# Strand, loop and helix contacts with a bacterial DUF5615 protein

A phenylalanine at the end of a strand marked the middle of the binding site on the target, a bacterial DUF5615 family PIN-like protein. An 84-residue minibinder lay against it. All structures and effects described here came from computation, not experiment.

Target: MRLLADENVPLPSIFALRTAGMDVAAATEDAPGASDREVLARARREGRVLLTFDQVRRRRLPGHPLR

Starting binder: QRPRPPISESFTVELPLPDDPGLTPIARVEPERDPDTGLPYLKLTLYRIRDGRRRKVDARNDGDLTRDERRIIVIALRRAAAQQ

The predicted pose of the binder on its target:
Amino acid sequence: MRLLADENVPLPSIFALRTAGMDVAAATEDAPGASDREVLARARREGRVLLTFDQVRRRRLPGHPLR
Amino acid sequence: QRPRPPISESFTVELPLPDDPGLTPIARVEPERDPDTGLPYLKLTLYRIRDGRRRKVDARNDGDLTRDERRIIVIALRRAAAQQ
Repeated sequence: MRLLADENVPLPSIFALRTAGMDVAAATEDAPGASDREVLARARREGRVLLTFDQVRRRRLPGHPLR
Repeated sequence: QRPRPPISESFTVELPLPDDPGLTPIARVEPERDPDTGLPYLKLTLYRIRDGRRRKVDARNDGDLTRDERRIIVIALRRAAAQQ
């Protein structure tokens, strides 16, 4: 399984997956600011399964920059 | 040959902690499809059970994850990969 992690997957988790031997590309490394459409298109083109983490949706996440 | 779907059904992994038997990290992996493109993707949800109560953990905030929570993420996604 070849994964493409979206922006909701933190880099330390991506590194842990790679250390465990998984093929994980990270959108936040390769194409910061890519739209959802661009990330999906890359997943299709490269034969990768998109990976996202579900999050608590109660409020804006602390410490993340807003646009 | 066309690529197989990543997994056919959602599943849950539990990691009982011998040092804290009242606390169990849980990871749920769900196969989903984007409604516009039909592309399959995996959604991982992290929970913590304490005293029979399940609470969602914000896996995006990795600075607050315990070692065991990060470990269960690895276990869950390796299991998903083995289903191919």

The binder's third strand paired with the target through backbone hydrogen bonds to Leu50, Thr52 and Asp54. Its helix covered target Ala16, Leu17, Met22 and Phe53.

## The paired strand and its surroundings

The first design, p.Lys43Met + p.Arg78Ser, replaced a lysine lying against target Thr52 and Asp54 and an arginine against target Met22. The edits had a neutral influence on predicted binding, and the starting design stayed. Methionine kept both contacts, probably because it resembles lysine's long stem, while serine only grazed Met22.

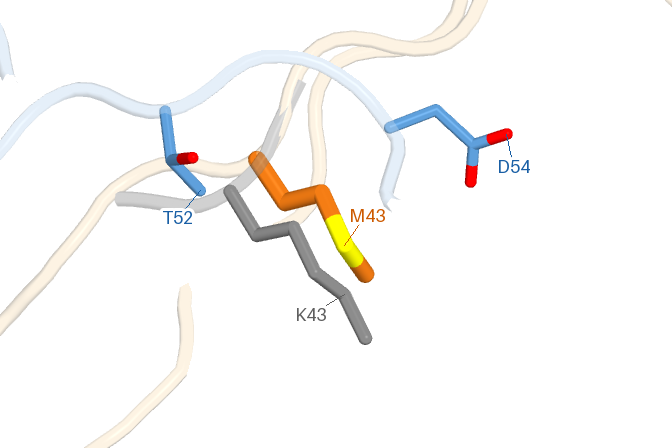
Binder p.Lys43Met beside target Thr52 and Asp54, with the old side chain gray, the new one orange and target residues blue. Each close-up shows one of several predicted models, with close polar atoms joined by dashes; the text counts only contacts that most of the models share.

In p.Pro6Lys + p.Ala59Lys + p.Asp62Ile, the old residues touched target Val49, Phe53 and the Pro10/Pro12 pair, respectively. Predicted engagement waned sharply. No reliable placement emerged, perhaps because two lysines brought charge to nonpolar contacts.

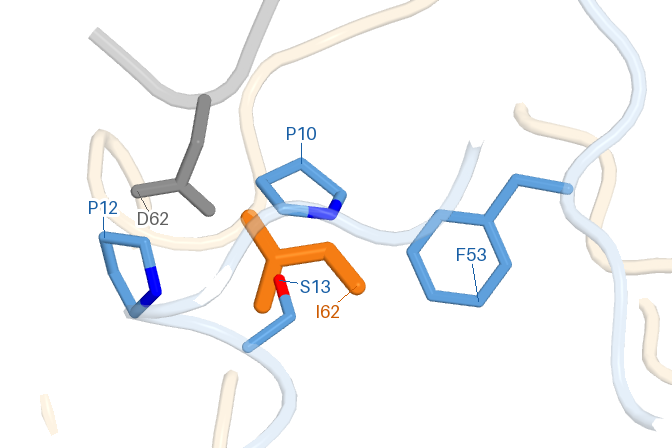
Binder p.Asp62Ile, laid onto the earlier pose, near target Pro10, Pro12, Ser13 and Phe53.

Next, p.Asp62Val + p.Ala80Gly + p.Ala81Phe changed that aspartate and two helix alanines near target Met1. The verdict was a large predicted loss. Valine met target Ser13 instead of the prolines. Phenylalanine reached target Met1, Leu3 and Val49, but binder Pro6 and Leu42 lost contacts there, suggesting crowding.

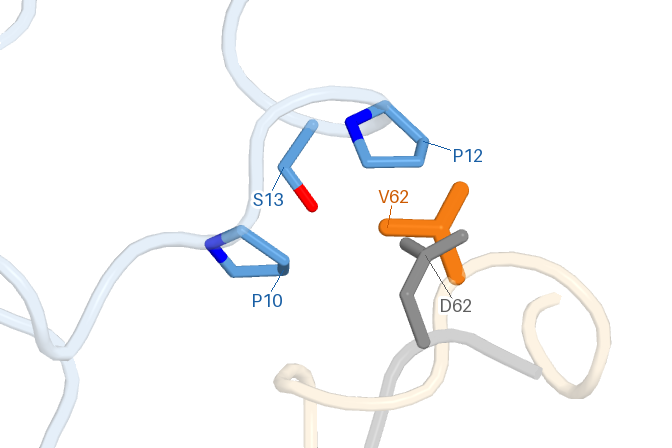
Binder p.Asp62Val near target Pro10, Pro12 and Ser13.

The design p.Leu42Ile + p.Lys43Glu + p.Thr45Ile altered strand residues touching target Met1, Val49, Thr52 and Asp54. The modelled interaction lost strength against the best design so far. Isoleucine at 42 preserved the pairing, but the glutamate sat near target Asp54, making repulsion a plausible cause, and binder Ile45 scarcely reached that aspartate.

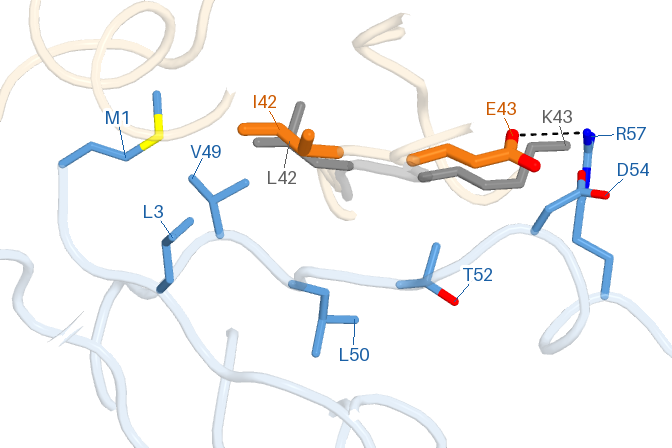
Binder p.Leu42Ile + p.Lys43Glu with target Met1, Val49, Thr52 and Asp54.

Both residues replaced in p.Leu42Glu + p.Ala81Val touched target Met1, and the leucine also met Val49. Predicted binding came out weaker. The binder shifted, and its position 42 retained only the backbone bond to target Leu50. A carboxylate probably suited this greasy patch poorly.

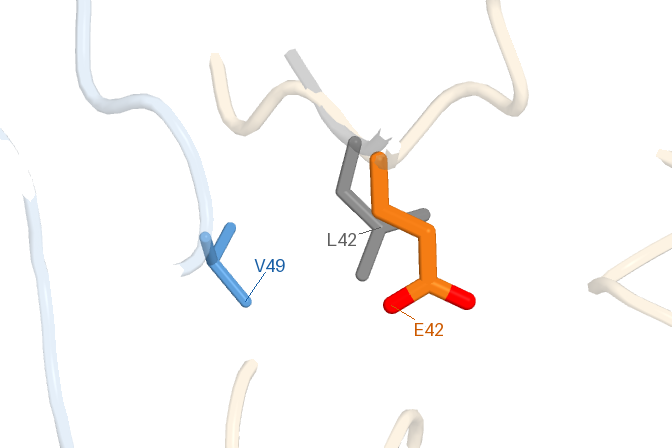
Binder p.Leu42Glu near target Val49, with the old binder laid onto the new pose.

In p.Pro40Ala + p.Leu44Arg, the proline had brushed target Val49 and Leu50, while the leucine bonded to the target strand and leaned on Phe53. Predicted affinity diminished greatly. The complex could not be modelled with confidence; burying arginine beside the aromatic ring may have been costly.

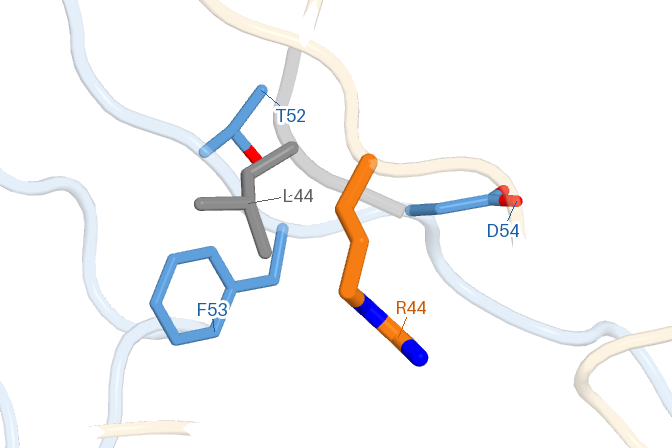
Binder p.Leu44Arg with target Thr52, Phe53 and Asp54.

## The helix face and the strand's flanks

The design p.Leu77Phe + p.Arg78Ile changed two helix residues touching target Met22, with the leucine also meeting Leu17 and Leu51. These edits strongly disfavored predicted binding. The ring traded target Met22 for Phe53, and isoleucine moved to target Ala20. Binder Pro6 and Leu42 lost contacts too, as though the added bulk disturbed the fit.

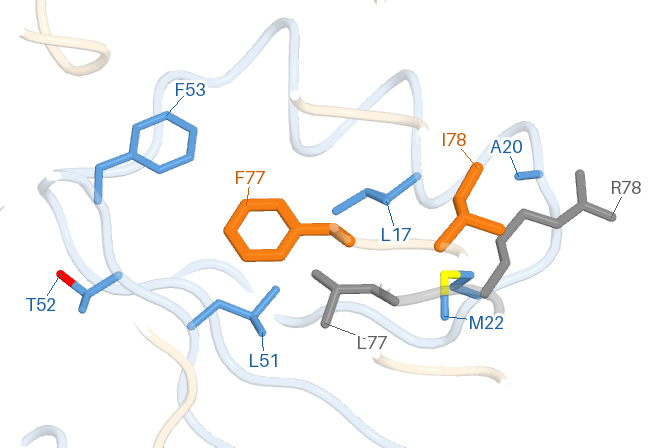
Binder p.Leu77Phe + p.Arg78Ile with target Leu17, Ala20, Met22, Leu51 and Phe53.

In p.Thr12Asp + p.Leu39Glu + p.Lys56Arg, the threonine had no lasting target contact, the leucine touched target Arg44, and the lysine engaged target Asp54 and Gln55. Predicted engagement intensified, and this became the best design so far. Glutamate lay against target Leu40 and Arg44, while the new arginine kept the salt bridge to Asp54. An acid near target Arg44 plausibly helped, though no edit was isolated.

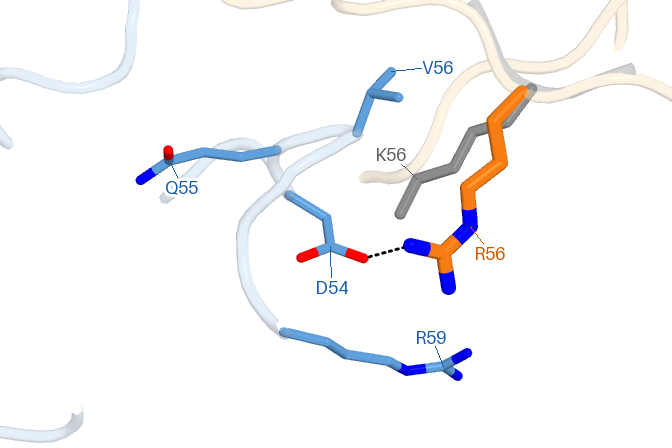
Binder p.Lys56Arg with target Asp54, Gln55 and Val56.

## Around the target's prolines

On that background came p.Asp51Gly + p.Asp62Pro + p.Leu65Val. Binder Asp51 was free of the target, Asp62 touched its two prolines, and Leu65 skimmed its Ser13. The predicted verdict was neutral, so the edits were dropped. The new proline kept both contacts, suggesting they needed no charge.

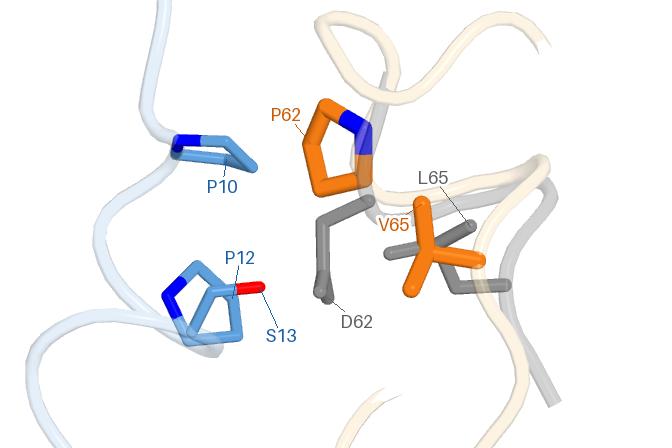
Binder p.Asp62Pro + p.Leu65Val near target Pro10, Pro12 and Ser13.

The design p.Asp62Glu + p.Leu77Phe revisited the aspartate beside the target's prolines and the leucine against target Leu17, Met22 and Leu51. The modelled interaction lost strength. Both replacements kept their partners, but binder Arg70 left target Ala16 and binder Arg78 left Met22. The larger ring may have nudged the helix away.

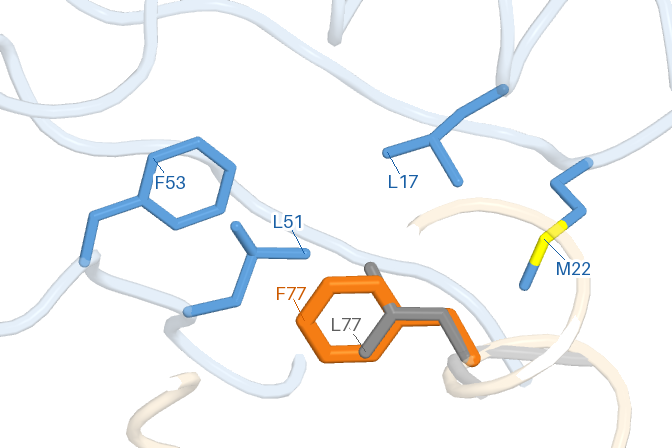
Binder p.Leu77Phe with target Leu17, Met22, Leu51 and Phe53.

## The helix's outer side and the preceding loop

Neither helix residue in p.Glu69Asp + p.Ile72Val had a stable target contact. Predicted binding came out stronger than for the best design so far, and both edits were carried forward. The shorter side chains also stayed clear of the target. Binder Glu39 gained a salt bridge to target Arg44, while binder Thr45 and Asp58 lost contacts. Any effect was presumably indirect, and the contacts did not explain it well.

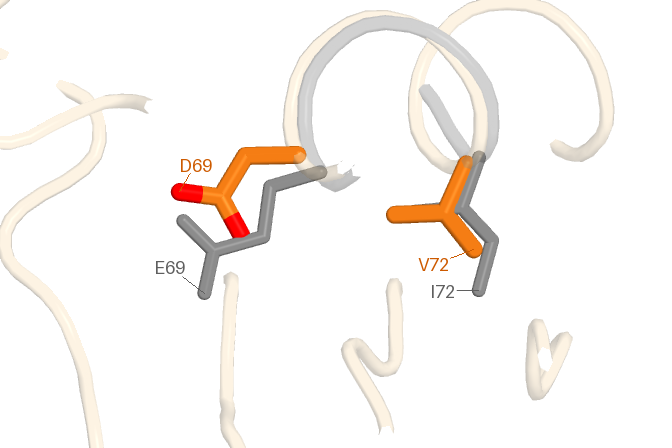
Binder p.Glu69Asp + p.Ile72Val, with no target residue close enough to draw.

Then p.Glu39Met + p.Arg60Gln replaced that bridging glutamate and an arginine hydrogen-bonded to target Asn8 and Gln55. Predicted affinity was about the same, and neither edit was kept. Methionine still touched target Arg44, and glutamine bonded to the backbone of target Phe53, possibly offsetting the lost bonds. The salt bridge seemed dispensable.

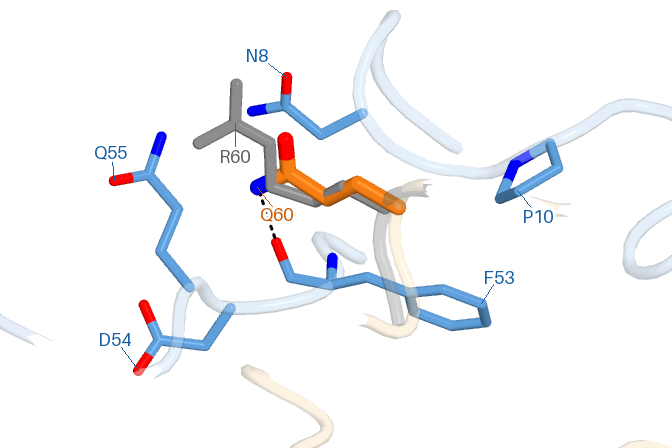
Binder p.Arg60Gln with target Asn8, Phe53 and Gln55.

The design p.Asp62Pro + p.Leu65Thr returned to the residues beside target Pro10, Pro12 and Ser13. The edits favored predicted binding and joined the best design so far. Proline held both proline contacts, and threonine made no consistent contact. Binder Arg60 exchanged its bond to target Gln55 for one to the Phe53 backbone, and binder Arg70 reached target Ser13. The loop may have settled better, but the same proline had appeared in a neutral design, so it could not take sole credit.

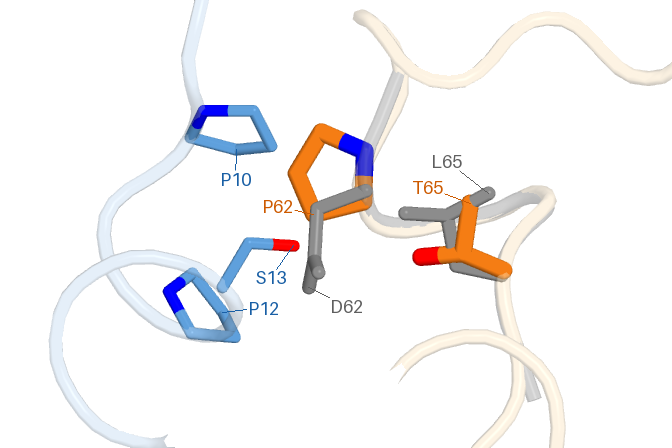
Binder p.Asp62Pro + p.Leu65Thr near target Pro10, Pro12 and Ser13.

## The hydrophobic center and its rim

In p.Pro6Met + p.Arg70Ile, the proline had touched target Val49, and the arginine spanned target Pro12, Ser13 and Ala16. Predicted engagement waned markedly. The binder shifted, methionine found no partner, and isoleucine met target Ala16 and Leu17. Losing arginine's reach or proline's rigidity could have loosened the arrangement.

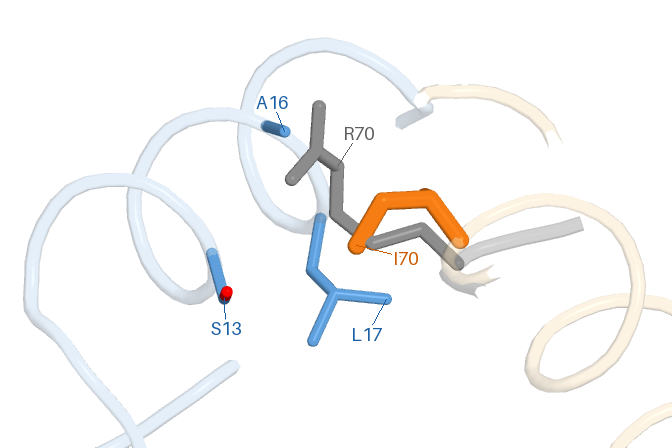
Binder p.Arg70Ile near target Ser13, Ala16 and Leu17, with the old binder laid onto the new pose.

Both residues replaced in p.Leu44Met + p.Ile73Arg rested against target Phe53. The verdict was a large predicted loss. No dependable binding arrangement was found. As with the edit to arginine at binder position 44, charge beside this ring was a likely culprit, though methionine could have contributed.

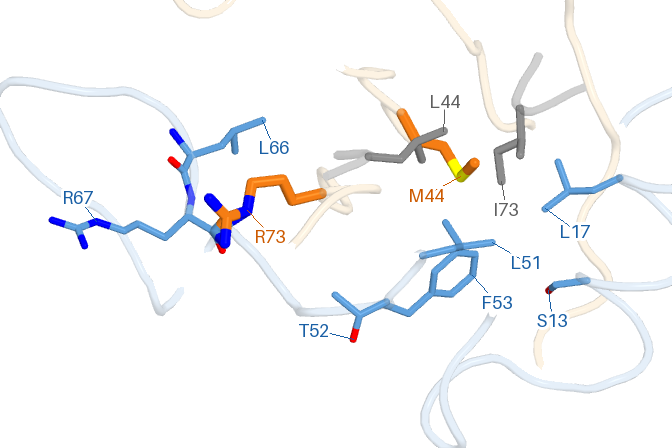
Binder p.Leu44Met + p.Ile73Arg with target Leu17, Leu51 and Phe53.

The design p.Asp64Asn + p.Gln83Leu changed two residues that made no regular target contact. The modelled interaction kept its strength, and the edits were set aside. Neither replacement engaged the target, which probably explained the tolerance, although binder Arg60 lost its bond to the target Phe53 backbone.

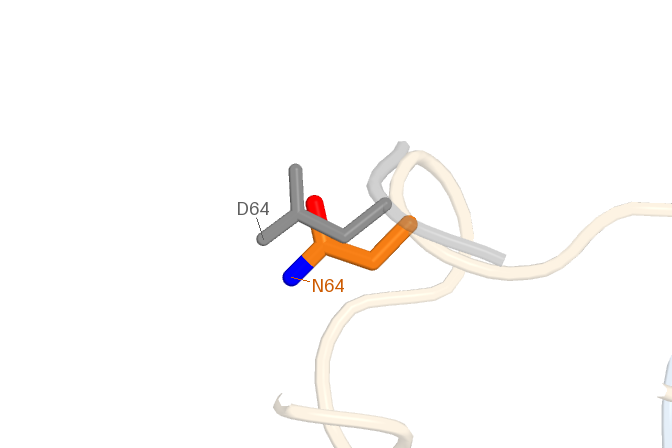
Binder p.Asp64Asn, with no target residue close enough to draw.

In p.Arg60Lys + p.Arg70Leu + p.Leu77Phe, the arginines had held the regions around target Asn8 and Ser13, and the leucine met target Leu17, Met22 and Leu51. Predicted binding came out far weaker. The binder moved, lysine lost hold of the target, the new leucine met target Ala16 and Leu17, and phenylalanine lay against target Met1, Leu3 and Met22. Lost polar contacts and extra bulk may both have mattered.

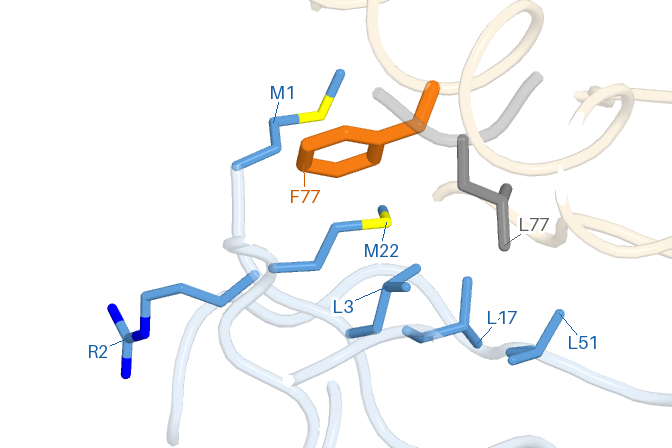
Binder p.Leu77Phe with target Met1, Leu3, Leu17, Met22 and Leu51.

## The whole interface

The best design overall carried p.Thr12Asp + p.Leu39Glu + p.Lys56Arg + p.Asp62Pro + p.Leu65Thr + p.Glu69Asp + p.Ile72Val. Its interface was confidently modelled, and its predicted binding far exceeded that of the start.

Final binder: QRPRPPISESFDVELPLPDDPGLTPIARVEPERDPDTGEPYLKLTLYRIRDGRRRRVDARNPGDTTRDDRRVIVIALRRAAAQQ

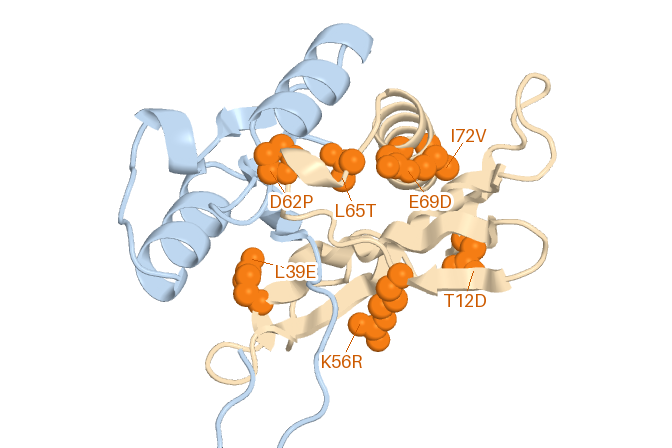
The final complex, with the target pale blue, the binder pale orange and changed side chains as orange spheres.

The predictions favored a paired strand with an aliphatic core: binder Leu42 against target Met1 and Val49, Leu44 and Ile73 against target Phe53, and Leu77 against target Leu17, Met22 and Leu51. Small binder residues at 59 and 81, and proline at 6, completed that fit.

At the rim, they favored long polar side chains at binder positions 60 and 70, and accommodated proline at 62 beside the target's prolines. Glutamate or methionine served at binder position 39 near target Arg44, as did lysine or methionine at 43 near target Asp54.

Although edits always came in groups, the predictions argued against charge in the core, an acid facing target Asp54, phenylalanine at binder position 77 or 81, and shorter hydrophobic replacements for binder Arg70.